# Reading a Nanobody Interface on an ADP-ribosylglycohydrolase

One histidine stands out on this target. It sits in a loop at the centre of the site, and several parts of the binder reach it at once. The target is an ADP-ribosylglycohydrolase, possibly a single domain of it, and the binder is a nanobody.

Target sequence: MKNKDCPICDKNMLYFERYPKMICHECVELATTKNGKSIKFYNIDHAGGFLSIVNDVKGKDHECFINNLKCYADEARFGGIVIQLSE

Starting nanobody: QVQLVESGGGVVQAGGSLRLSCAASGSNLDTLSWAWYRQAPGNVRRLVAAINTIVEKTNYEDSVRGRFTISRDNAENTVSLQMNSLKPEDTAIYYCNVYDLSAYGPGGPYSWGQGTQVTVSS

Modelled complex:
């Protein structure tokens, strides 16, 4: 098993070769839209899929911000949600 | 991190009814997609019915549509499968399954029950 540091907060976390810029679980909770509103991400159903929710409004927004750093959220290849640093 | 307990299986004559129940415990129970799968001897496990709590949608396999009803009890964190007009081809092990729609990180966030046998005799 291989570890790395979260690219945002430097917390030690599990490394995934497919998602090398993946952020840690704690940083995900800080994700906002460009306008500073909290944003959450979900799979749609058993087949996966991608959904964003801002103030109970469903959307397809992949972009989010954590400590003013741009990130990209997406479904993982075999289910789950992954957020990576864009820059 | 979600534990599932199934009940309600048994032996029934063709044309009869059974009601399966699946109770969940653990964390993230509000963001689950629920499903029933079944596996007949020598076959792969196949989807029977699903209910998604976020988009509030139900799905059924074509062969059970109109005969089976999936329903959720939000207060009890349970899902039921009402099976009417049962046929011998419905004989299988029935599995409760959940998918945590909010899970962070790569990998399938599935939990499975142990299965309950349904046998439909002629």
């Amino acid at each position: 098993m291989k570890n790395k540091d979260c690219p945002i907060c430097d917390k030690n976390m599990l490394y995934f070769e497919r998602y090398p810029k993946m952020i840690c679980h704690e940083c995900v909770e800080l994700a906002t839209t460009k306008n500073g509103k909290s944003i959450k991400f979900y799979n749609i159903d058993h087949a996966g899929g991608f959904l964003s929710i801002v103030n109970d409004v469903k959307g397809k927004d992949h972009e989010c911000f954590i400590n003013n750093l741009k990130c990209y959220a997406d479904e993982a290849r075999f289910g789950g949600i992954v957020i990576q640093l864009s820059e | 991190q979600v534990q599932l307990v199934e009940s309600g299986g048994g032996v029934v004559q063709a044309g009869g009814s059974l009601r399966l129940s699946c109770a969940a415990s653990g964390s993230n129970l509000d963001t689950l997609s629920w499903a029933w799968y079944r596996q007949a001897p020598g076959n792969v496990r196949r989807l029977v019915a699903a209910i998604n709590t976020i988009v509030e949608k139900t799905n059924y396999e074509d062969s059970v549509r109109g005969r089976f009803t999936i329903s959720r009890d939000n207060a009890e964190n349970t899902v039921s499968l009402q099976m009417n007009s049962l046929k011998p081809e419905d004989t299988a092990i029935y599995y409760c399954n959940v998918y945590d729609l909010s899970a962070y990180g790569p990998g399938g966030p599935y939990s499975w029950g142990q299965g309950t046998q349904v046998t439909v005799s002629s």

Numbers simply count along each chain, so they differ from standard antibody numbering. Every structure and every shift in binding described here was computed, not measured at the bench, and whether any of these designs really binds is unknown.

That histidine is the target's His46. In the starting design, the binder's Ser33, Asn97, Tyr99 and Tyr110 all contact it. Beside it lie the target's Asn43, Ile44 and Asp45. Further along the third binding loop (CDR3), the binder's Ala103, Gly105 and Gly107 pair backbone to backbone with the target's Ile81 and Gly79, while Tyr104 and Pro106 rest on a greasy patch that includes Met22 and Val82.

Each mutant below is compared with the reference, the best design so far. The starting design is the first reference.

## The third loop, from His46 to the greasy patch

What happens with p.Leu101Ile + p.Pro109His + p.Tyr110Leu in CDR3?

Prediction: binding is essentially unchanged, and the reference stays. Leu101 pairs with the backbone of the target's Asn43 and touches Asp45; Ile101 keeps the pairing but loses Asp45. Residue 109 has no steady contact either way. Tyr110 gives up a hydrogen bond to His46's backbone, and Leu110 only grazes that residue. Perhaps the trio costs little because isoleucine is as greasy as leucine.

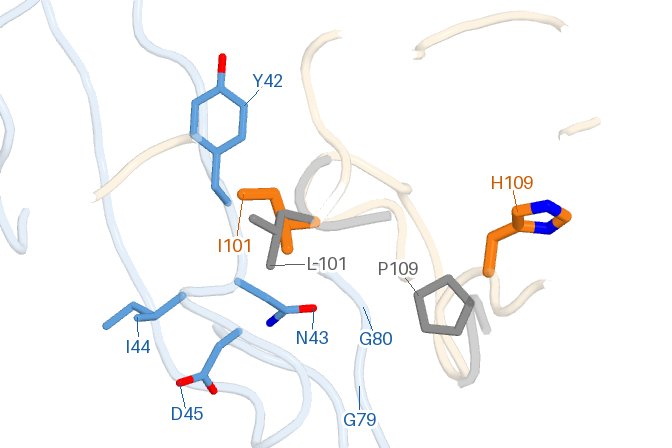
Leu101 and Pro109 in gray and their replacements Ile101 and His109 in orange, near the target's Asn43, Ile44 and Asp45 in blue. These views use one predicted model apiece and draw its polar contacts as dashes; only those that persist from model to model count as bonds in the text.

Can position 99 do without a side chain, as in p.Tyr99Gly?

Prediction: this mutant ranks worse, so the reference stays. Tyr99 touches the target's Asn43 and His46 and hydrogen-bonds to Asn43 and to the backbone of Gly80. The mutant's placement is too uncertain to read new contacts, but glycine has no side chain to replace those, which probably contributes.

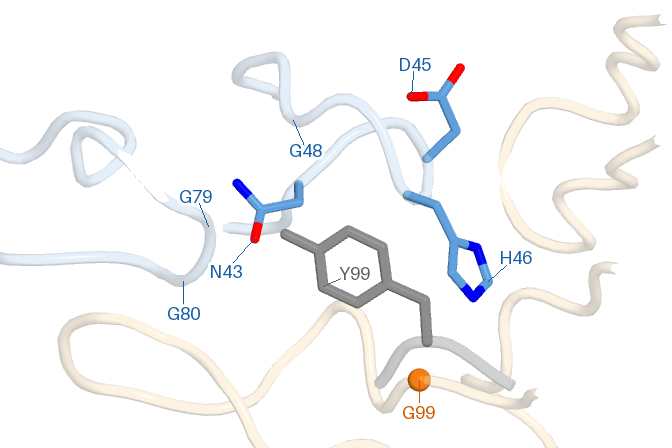
The p.Tyr99Gly replacement near the target's Asn43, His46 and Gly80.

What if the loop takes p.Tyr99Arg + p.Gly105Phe + p.Pro106Gly?

Prediction: the mutant is expected to be a far weaker binder and is not carried forward. In the reference, Gly105 pairs with the backbone of Ile81, and Pro106 packs against the target's Phe16, Tyr19, Met22 and Val82. The mutant's pose is unreliable. Losing proline's greasy surface may hurt, but the three replacements cannot be separated.

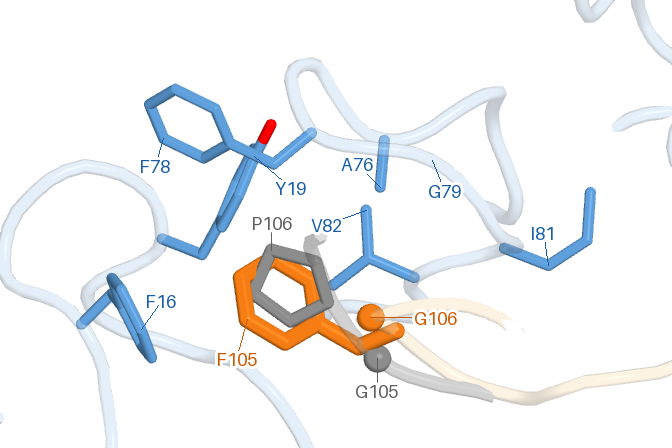
The p.Gly105Phe and p.Pro106Gly replacements near the target's Phe16, Tyr19, Ile81 and Val82.

How does the loop handle p.Asn97Ser + p.Ala103Asp + p.Gly105Val?

Prediction: binding is reduced by a wide margin, leaving the reference in place. Asn97 hydrogen-bonds to the target's His46, while Ala103 and Gly105 both pair with Ile81's backbone. Again the model offers no dependable pose. Aspartate's charge close to greasy Ile81 is one plausible problem, though no single replacement can be blamed.

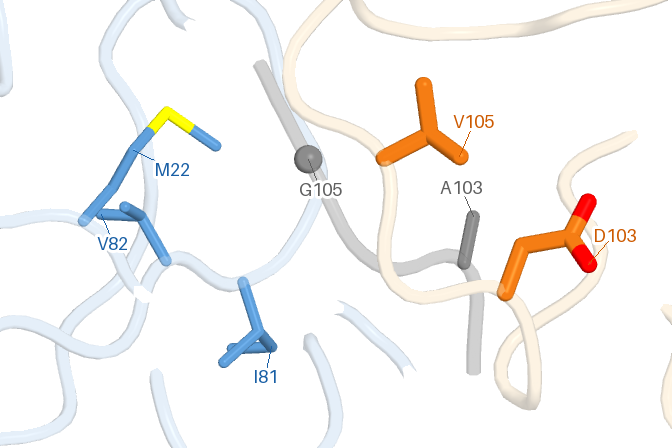
The p.Ala103Asp and p.Gly105Val replacements near the target's Met22, Ile81 and Val82.

## The second loop beside Asp45

Would a shorter polar side chain serve in CDR2, as in p.Asn52Ser?

Prediction: the mutant ranks far better and becomes the new reference. Asn52 hydrogen-bonds to the backbone of the target's Ile44. Ser52 keeps that bond and also touches Asp45. Around it, the binder's Ser33 gains contact with Asp45 and a bond to His46's backbone, and Leu101 now reaches Ile44. Serine's smaller size may let this region fit more closely.

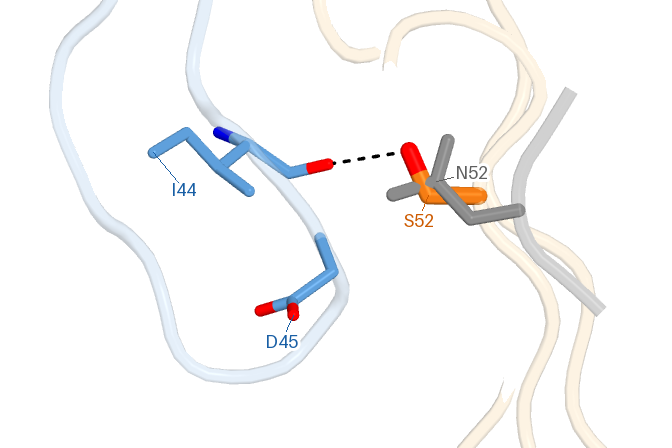
The p.Asn52Ser replacement near the target's Ile44 and Asp45.

## Tyr104 and its greasy surroundings

Can a polar, non-aromatic side chain stand in at the loop's tip, as in p.Tyr104Gln?

Prediction: this is expected to be a much weaker binder, and the reference holds. Tyr104 packs among the target's Met22, Ile23, His25, Val28, Ile81, Val82 and Ile83, and hydrogen-bonds to the backbones of Ile23 and Ile83. Gln104 keeps only the Ile23 bond. New contacts elsewhere, from Val55 to Lys58 and from Gly107 to Phe78, do not make up for this. The likely cost is the lost aromatic packing.

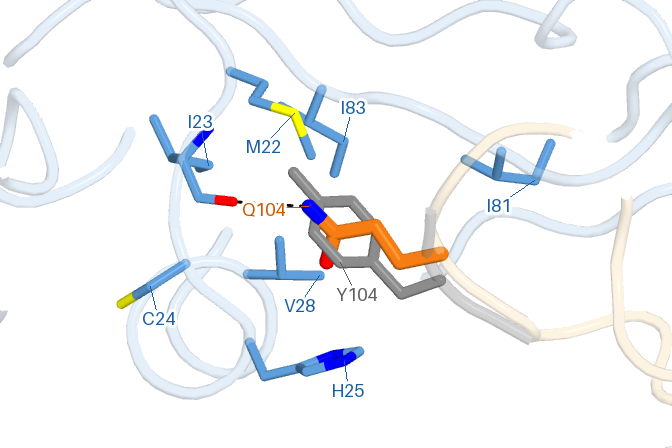
The p.Tyr104Gln replacement near the target's Met22, Ile23, Val28 and Ile83.

Does a smaller aromatic ring do the job, as in p.Tyr104His?

Prediction: the mutant ranks worse, and the reference is retained. Of all Tyr104's contacts, His104 keeps only the packing on the target's Val28. Histidine is aromatic but smaller and more polar than tyrosine, which probably suits this greasy patch less well.

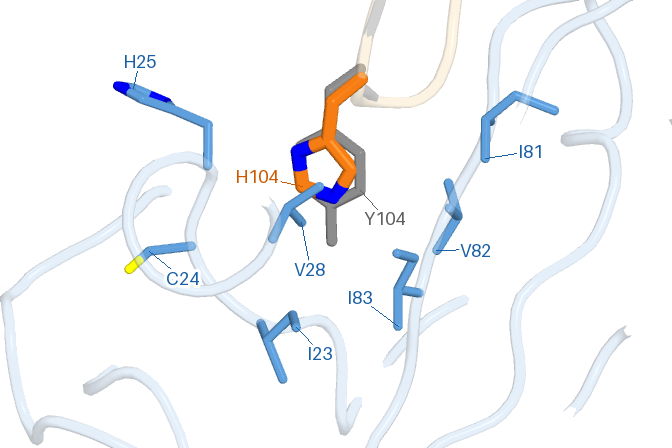
The p.Tyr104His replacement near the target's Ile23, His25, Val28 and Ile83.

## Across CDR3, from His46 to the target's glycines

What do p.Tyr99Arg + p.Ser102Ala + p.Gly108Leu do together?

Prediction: binding is improved, and this mutant becomes the reference. Tyr99's contacts with Asn43, His46 and Gly80 give way to an arginine that packs on His46 and hydrogen-bonds to its backbone. Ala102 still touches the target's Tyr42, as Ser102 did. Gly108 made only passing contact, whereas Leu108 packs on Asn43, Gly79 and Gly80. That added greasy surface may help, but the gain belongs to the trio.

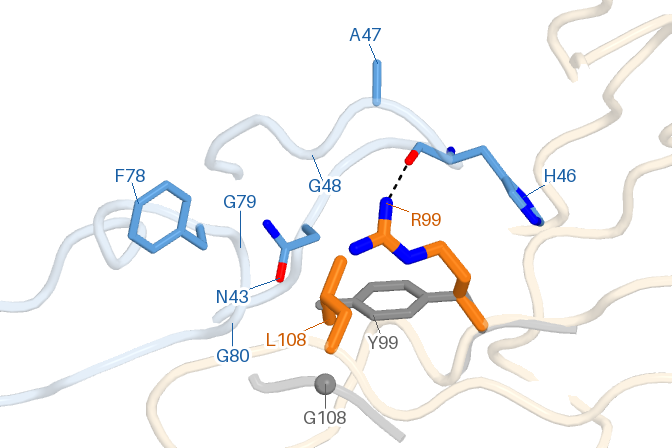
The p.Tyr99Arg and p.Gly108Leu replacements near the target's Asn43, His46, Gly79 and Gly80.

Is there room for a slightly larger side chain next door, as in p.Val98Leu?

Prediction: the mutant is expected to be a weaker binder, so the reference does not change. Both Val98 and Leu98 only graze the target's His46. The contacts do not explain the drop.

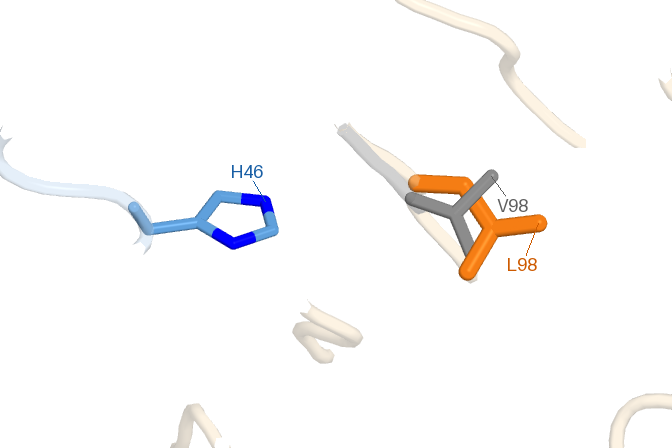
The p.Val98Leu replacement near the target's His46.

Is the aromatic ring at 104 enough without its hydroxyl, as in p.Tyr104Phe?

Prediction: binding is reduced, and the reference stays put. Phe104 still packs on the target's Met22, His25 and Val28, but it loses Ile23, Ile81, Val82 and Ile83 along with both hydrogen bonds. Phenylalanine has no hydroxyl to form those bonds, which probably accounts for part of the loss.

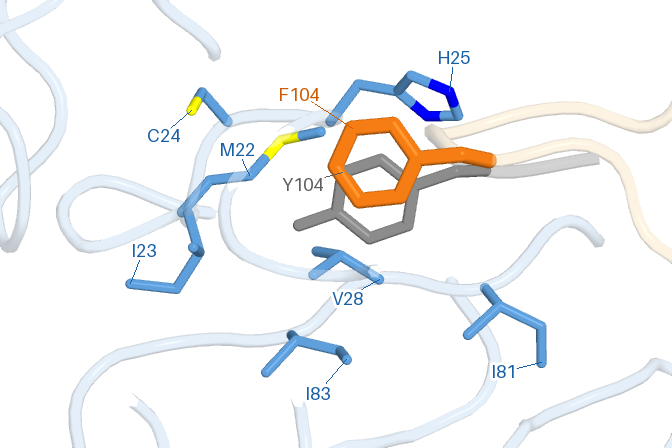
The p.Tyr104Phe replacement near the target's Met22, His25, Val28 and Ile83.

## Asp45, the target's helix and His46

What does a negative charge do in CDR2, as in p.Ser52Asp?

Prediction: the mutant ranks far worse, and Ser52 stays in the reference. Asp52 still touches the target's Asp45, but the bond to Ile44's backbone disappears, as does Ser33's contact with Asp45. Two negative charges now sit close together, and their repulsion is the likely cause.

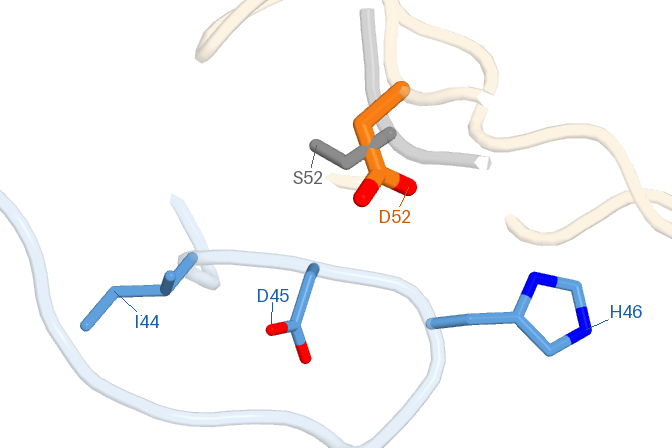
The p.Ser52Asp replacement near the target's Ile44, Asp45 and His46.

Could a flexible greasy chain replace the ring, as in p.Tyr104Met?

Prediction: this mutant ranks worse, and the reference is kept. Met104 contacts only the target's Cys24 and His25. Nearby, the binder's Pro106 loses Val82 and Leu108 loses Asn43. Methionine is greasy, but it has neither the ring nor the hydroxyl, so it probably cannot cover the same ground.

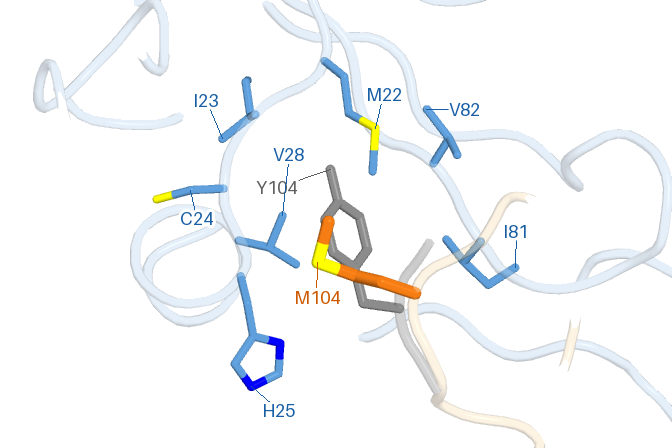
The p.Tyr104Met replacement near the target's Cys24, His25, Val28 and Val82.

What changes near the end of CDR3 with p.Tyr110His?

Prediction: the mutant is expected to be a stronger binder and becomes the reference. By this stage Tyr110 has no steady contact with the target, and His110 merely brushes His46. So slight a change in contact does not explain the improvement.

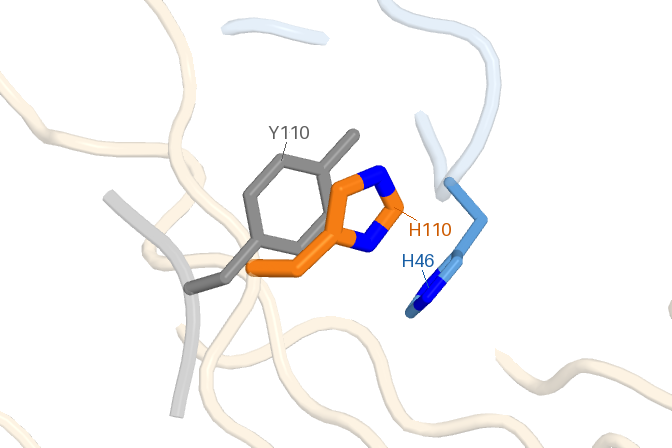
The p.Tyr110His replacement near the target's His46.

Can the loop absorb p.Asn97Asp + p.Tyr104Asp + p.Gly107Pro?

Prediction: binding is reduced sharply, and the reference remains. The starting positions include Asn97's bond to the target's His46, Tyr104's broad packing and Gly107's backbone pairing with Gly79. No trustworthy pose emerges for the mutant. A charged aspartate among Tyr104's greasy neighbours is a probable contributor, but the replacements were not tested apart.

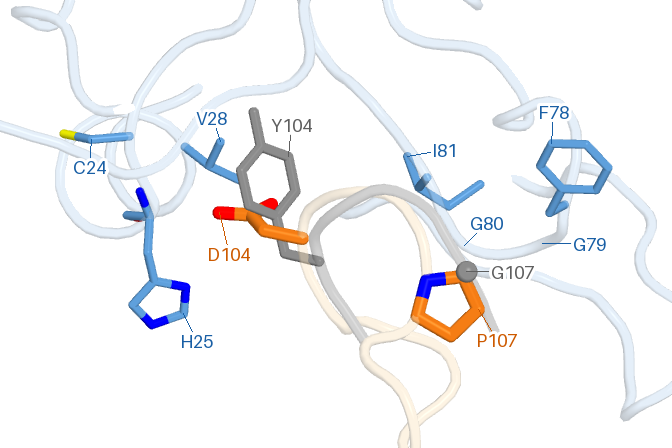
The p.Tyr104Asp and p.Gly107Pro replacements near the target's His25, Val28, Gly79 and Ile81.

## Asn43, Asp45 and His46 together

Does a polar ring suit the spot facing Asn43, as in p.Leu101His?

Prediction: the mutant ranks far worse, so Leu101 is kept in the reference. His101 retains the backbone pairing with the target's Asn43, adds a side-chain bond to that backbone and touches Tyr42. It loses Ile44, however, while Ser33 drops Asp45 and Ala103 drops its pairing with Ile81. Swapping a greasy side chain for a polar one beside Ile44 may be part of the cause.

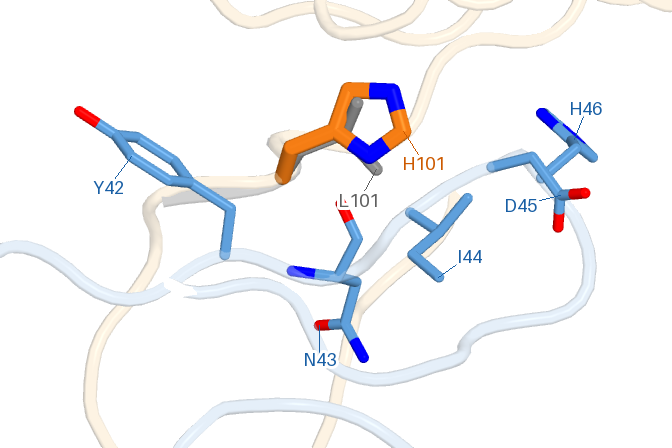
The p.Leu101His replacement near the target's Tyr42, Asn43, Ile44 and Asp45.

What does a longer, charged side chain do in CDR1, as in p.Ala35Glu?

Prediction: the mutant ranks about level with the reference, which is left as it was. Both Ala35 and Glu35 pack on the target's His46. The binder's Leu47 and Asn59 gain contact with His46, while Ser33 loses a hydrogen bond to it and its packing on both His46 and Asp45. These gains and losses may roughly cancel.

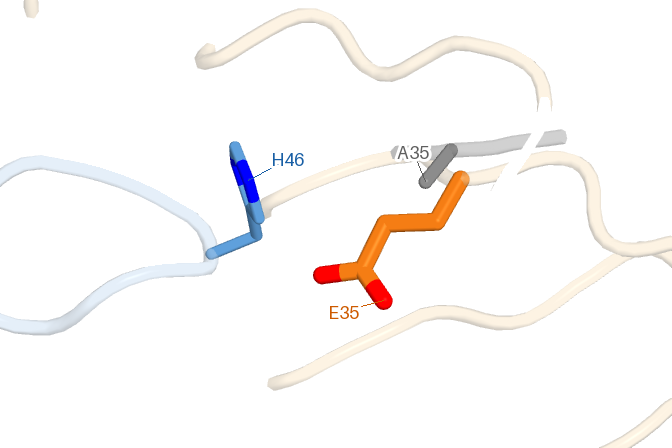
The p.Ala35Glu replacement near the target's His46.

Can histidine take over from arginine, as in p.Arg99His?

Prediction: this is expected to be a far weaker binder, and Arg99 stays. His99 still packs on the target's His46 but loses the bond to its backbone. Ala50 also leaves His46, and Ala103 loses its pairing with Ile81. Histidine is shorter than arginine, which may be why the bond is lost.

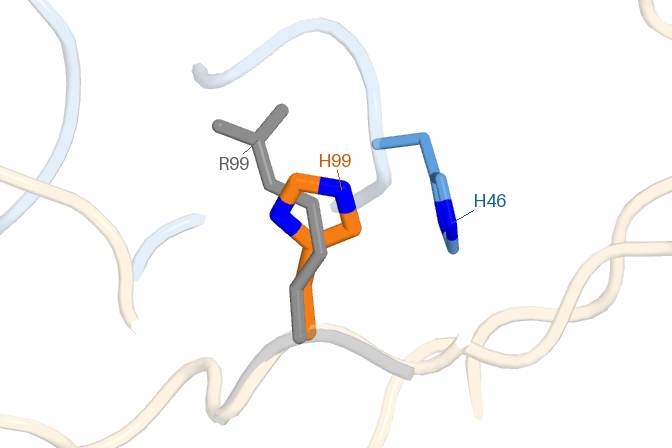
The p.Arg99His replacement near the target's His46.

What follows from p.Ser33Asp + p.Arg99Leu + p.Leu108Asn?

Prediction: binding is greatly reduced, and the reference is unchanged. Ser33's bonds to the target's His46 shrink to fleeting contact from Asp33. Leu99 packs on Asp45 and His46 without arginine's bond, and Asn108 has no steady contact. Ser52 also loses Ile44 and Asp45. A negative charge near Asp45 may contribute, but the trio cannot be untangled.

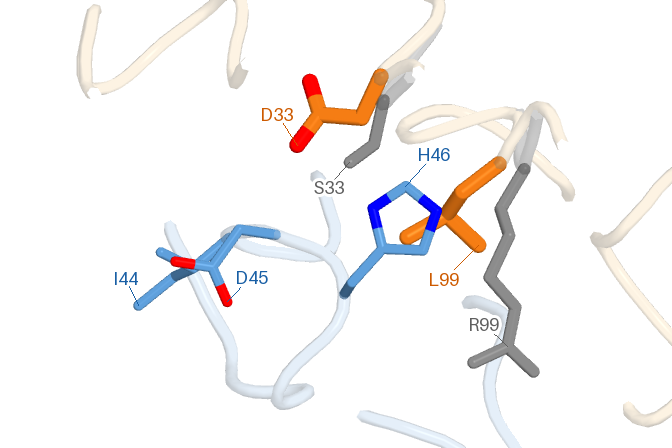
The p.Ser33Asp and p.Arg99Leu replacements near the target's Ile44, Asp45 and His46.

## The complete design

The overall best is the mutant that brought in p.Tyr110His. Relative to the start it carries p.Asn52Ser + p.Tyr99Arg + p.Ser102Ala + p.Gly108Leu + p.Tyr110His, and it ranks far better in the predictions.

Final nanobody: QVQLVESGGGVVQAGGSLRLSCAASGSNLDTLSWAWYRQAPGNVRRLVAAISTIVEKTNYEDSVRGRFTISRDNAENTVSLQMNSLKPEDTAIYYCNVRDLAAYGPGLPHSWGQGTQVTVSS

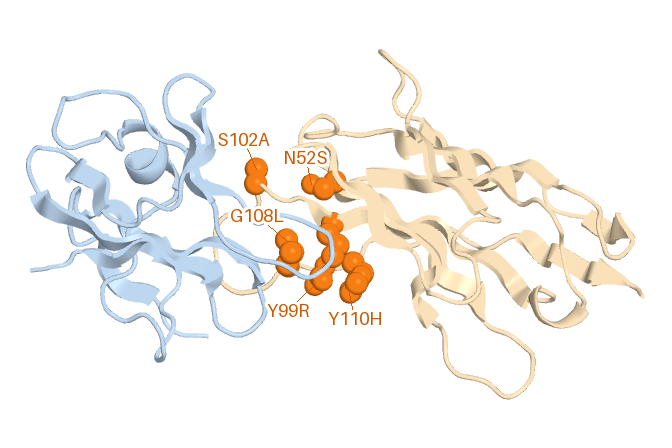
The whole final complex, with the target in pale blue, the binder in pale orange and the side chains that differ from the start as orange spheres.

## What this target wants from a binder

The predictions favor tyrosine at binder position 104, where a ring and a hydroxyl work together against the target's greasy patch. Glutamine, histidine, phenylalanine and methionine each rank lower there, and aspartate appears only in a much weaker trio.

Beside the target's Asp45, they favor a small, uncharged polar side chain at position 52: serine ranks above asparagine, and aspartate falls far behind. Avoiding negative charge at position 33 looks sensible too, though aspartate was tried there only in company.

Around His46, arginine at 99 is clearly favored over histidine. Whether it beats the original tyrosine on its own is unsettled, because it arrived with two other replacements. Histidine at 110 is favored over tyrosine for reasons the contacts do not show, as is valine over leucine at 98. Position 35 accepts alanine or glutamate about equally.

At 101, a greasy side chain suits the stretch from Asn43 to Asp45. Leucine is far better than histidine, and isoleucine was tolerated within a trio. Leucine at 108 adds packing, but its own share of the gain is unknown.

Finally, Ala103, Gly105 and Gly107 pair with the target's backbone, and Pro106 covers its greasy patch. Changes at these four came only in combinations that ranked far worse, so keeping them is the cautious choice, not a proven rule.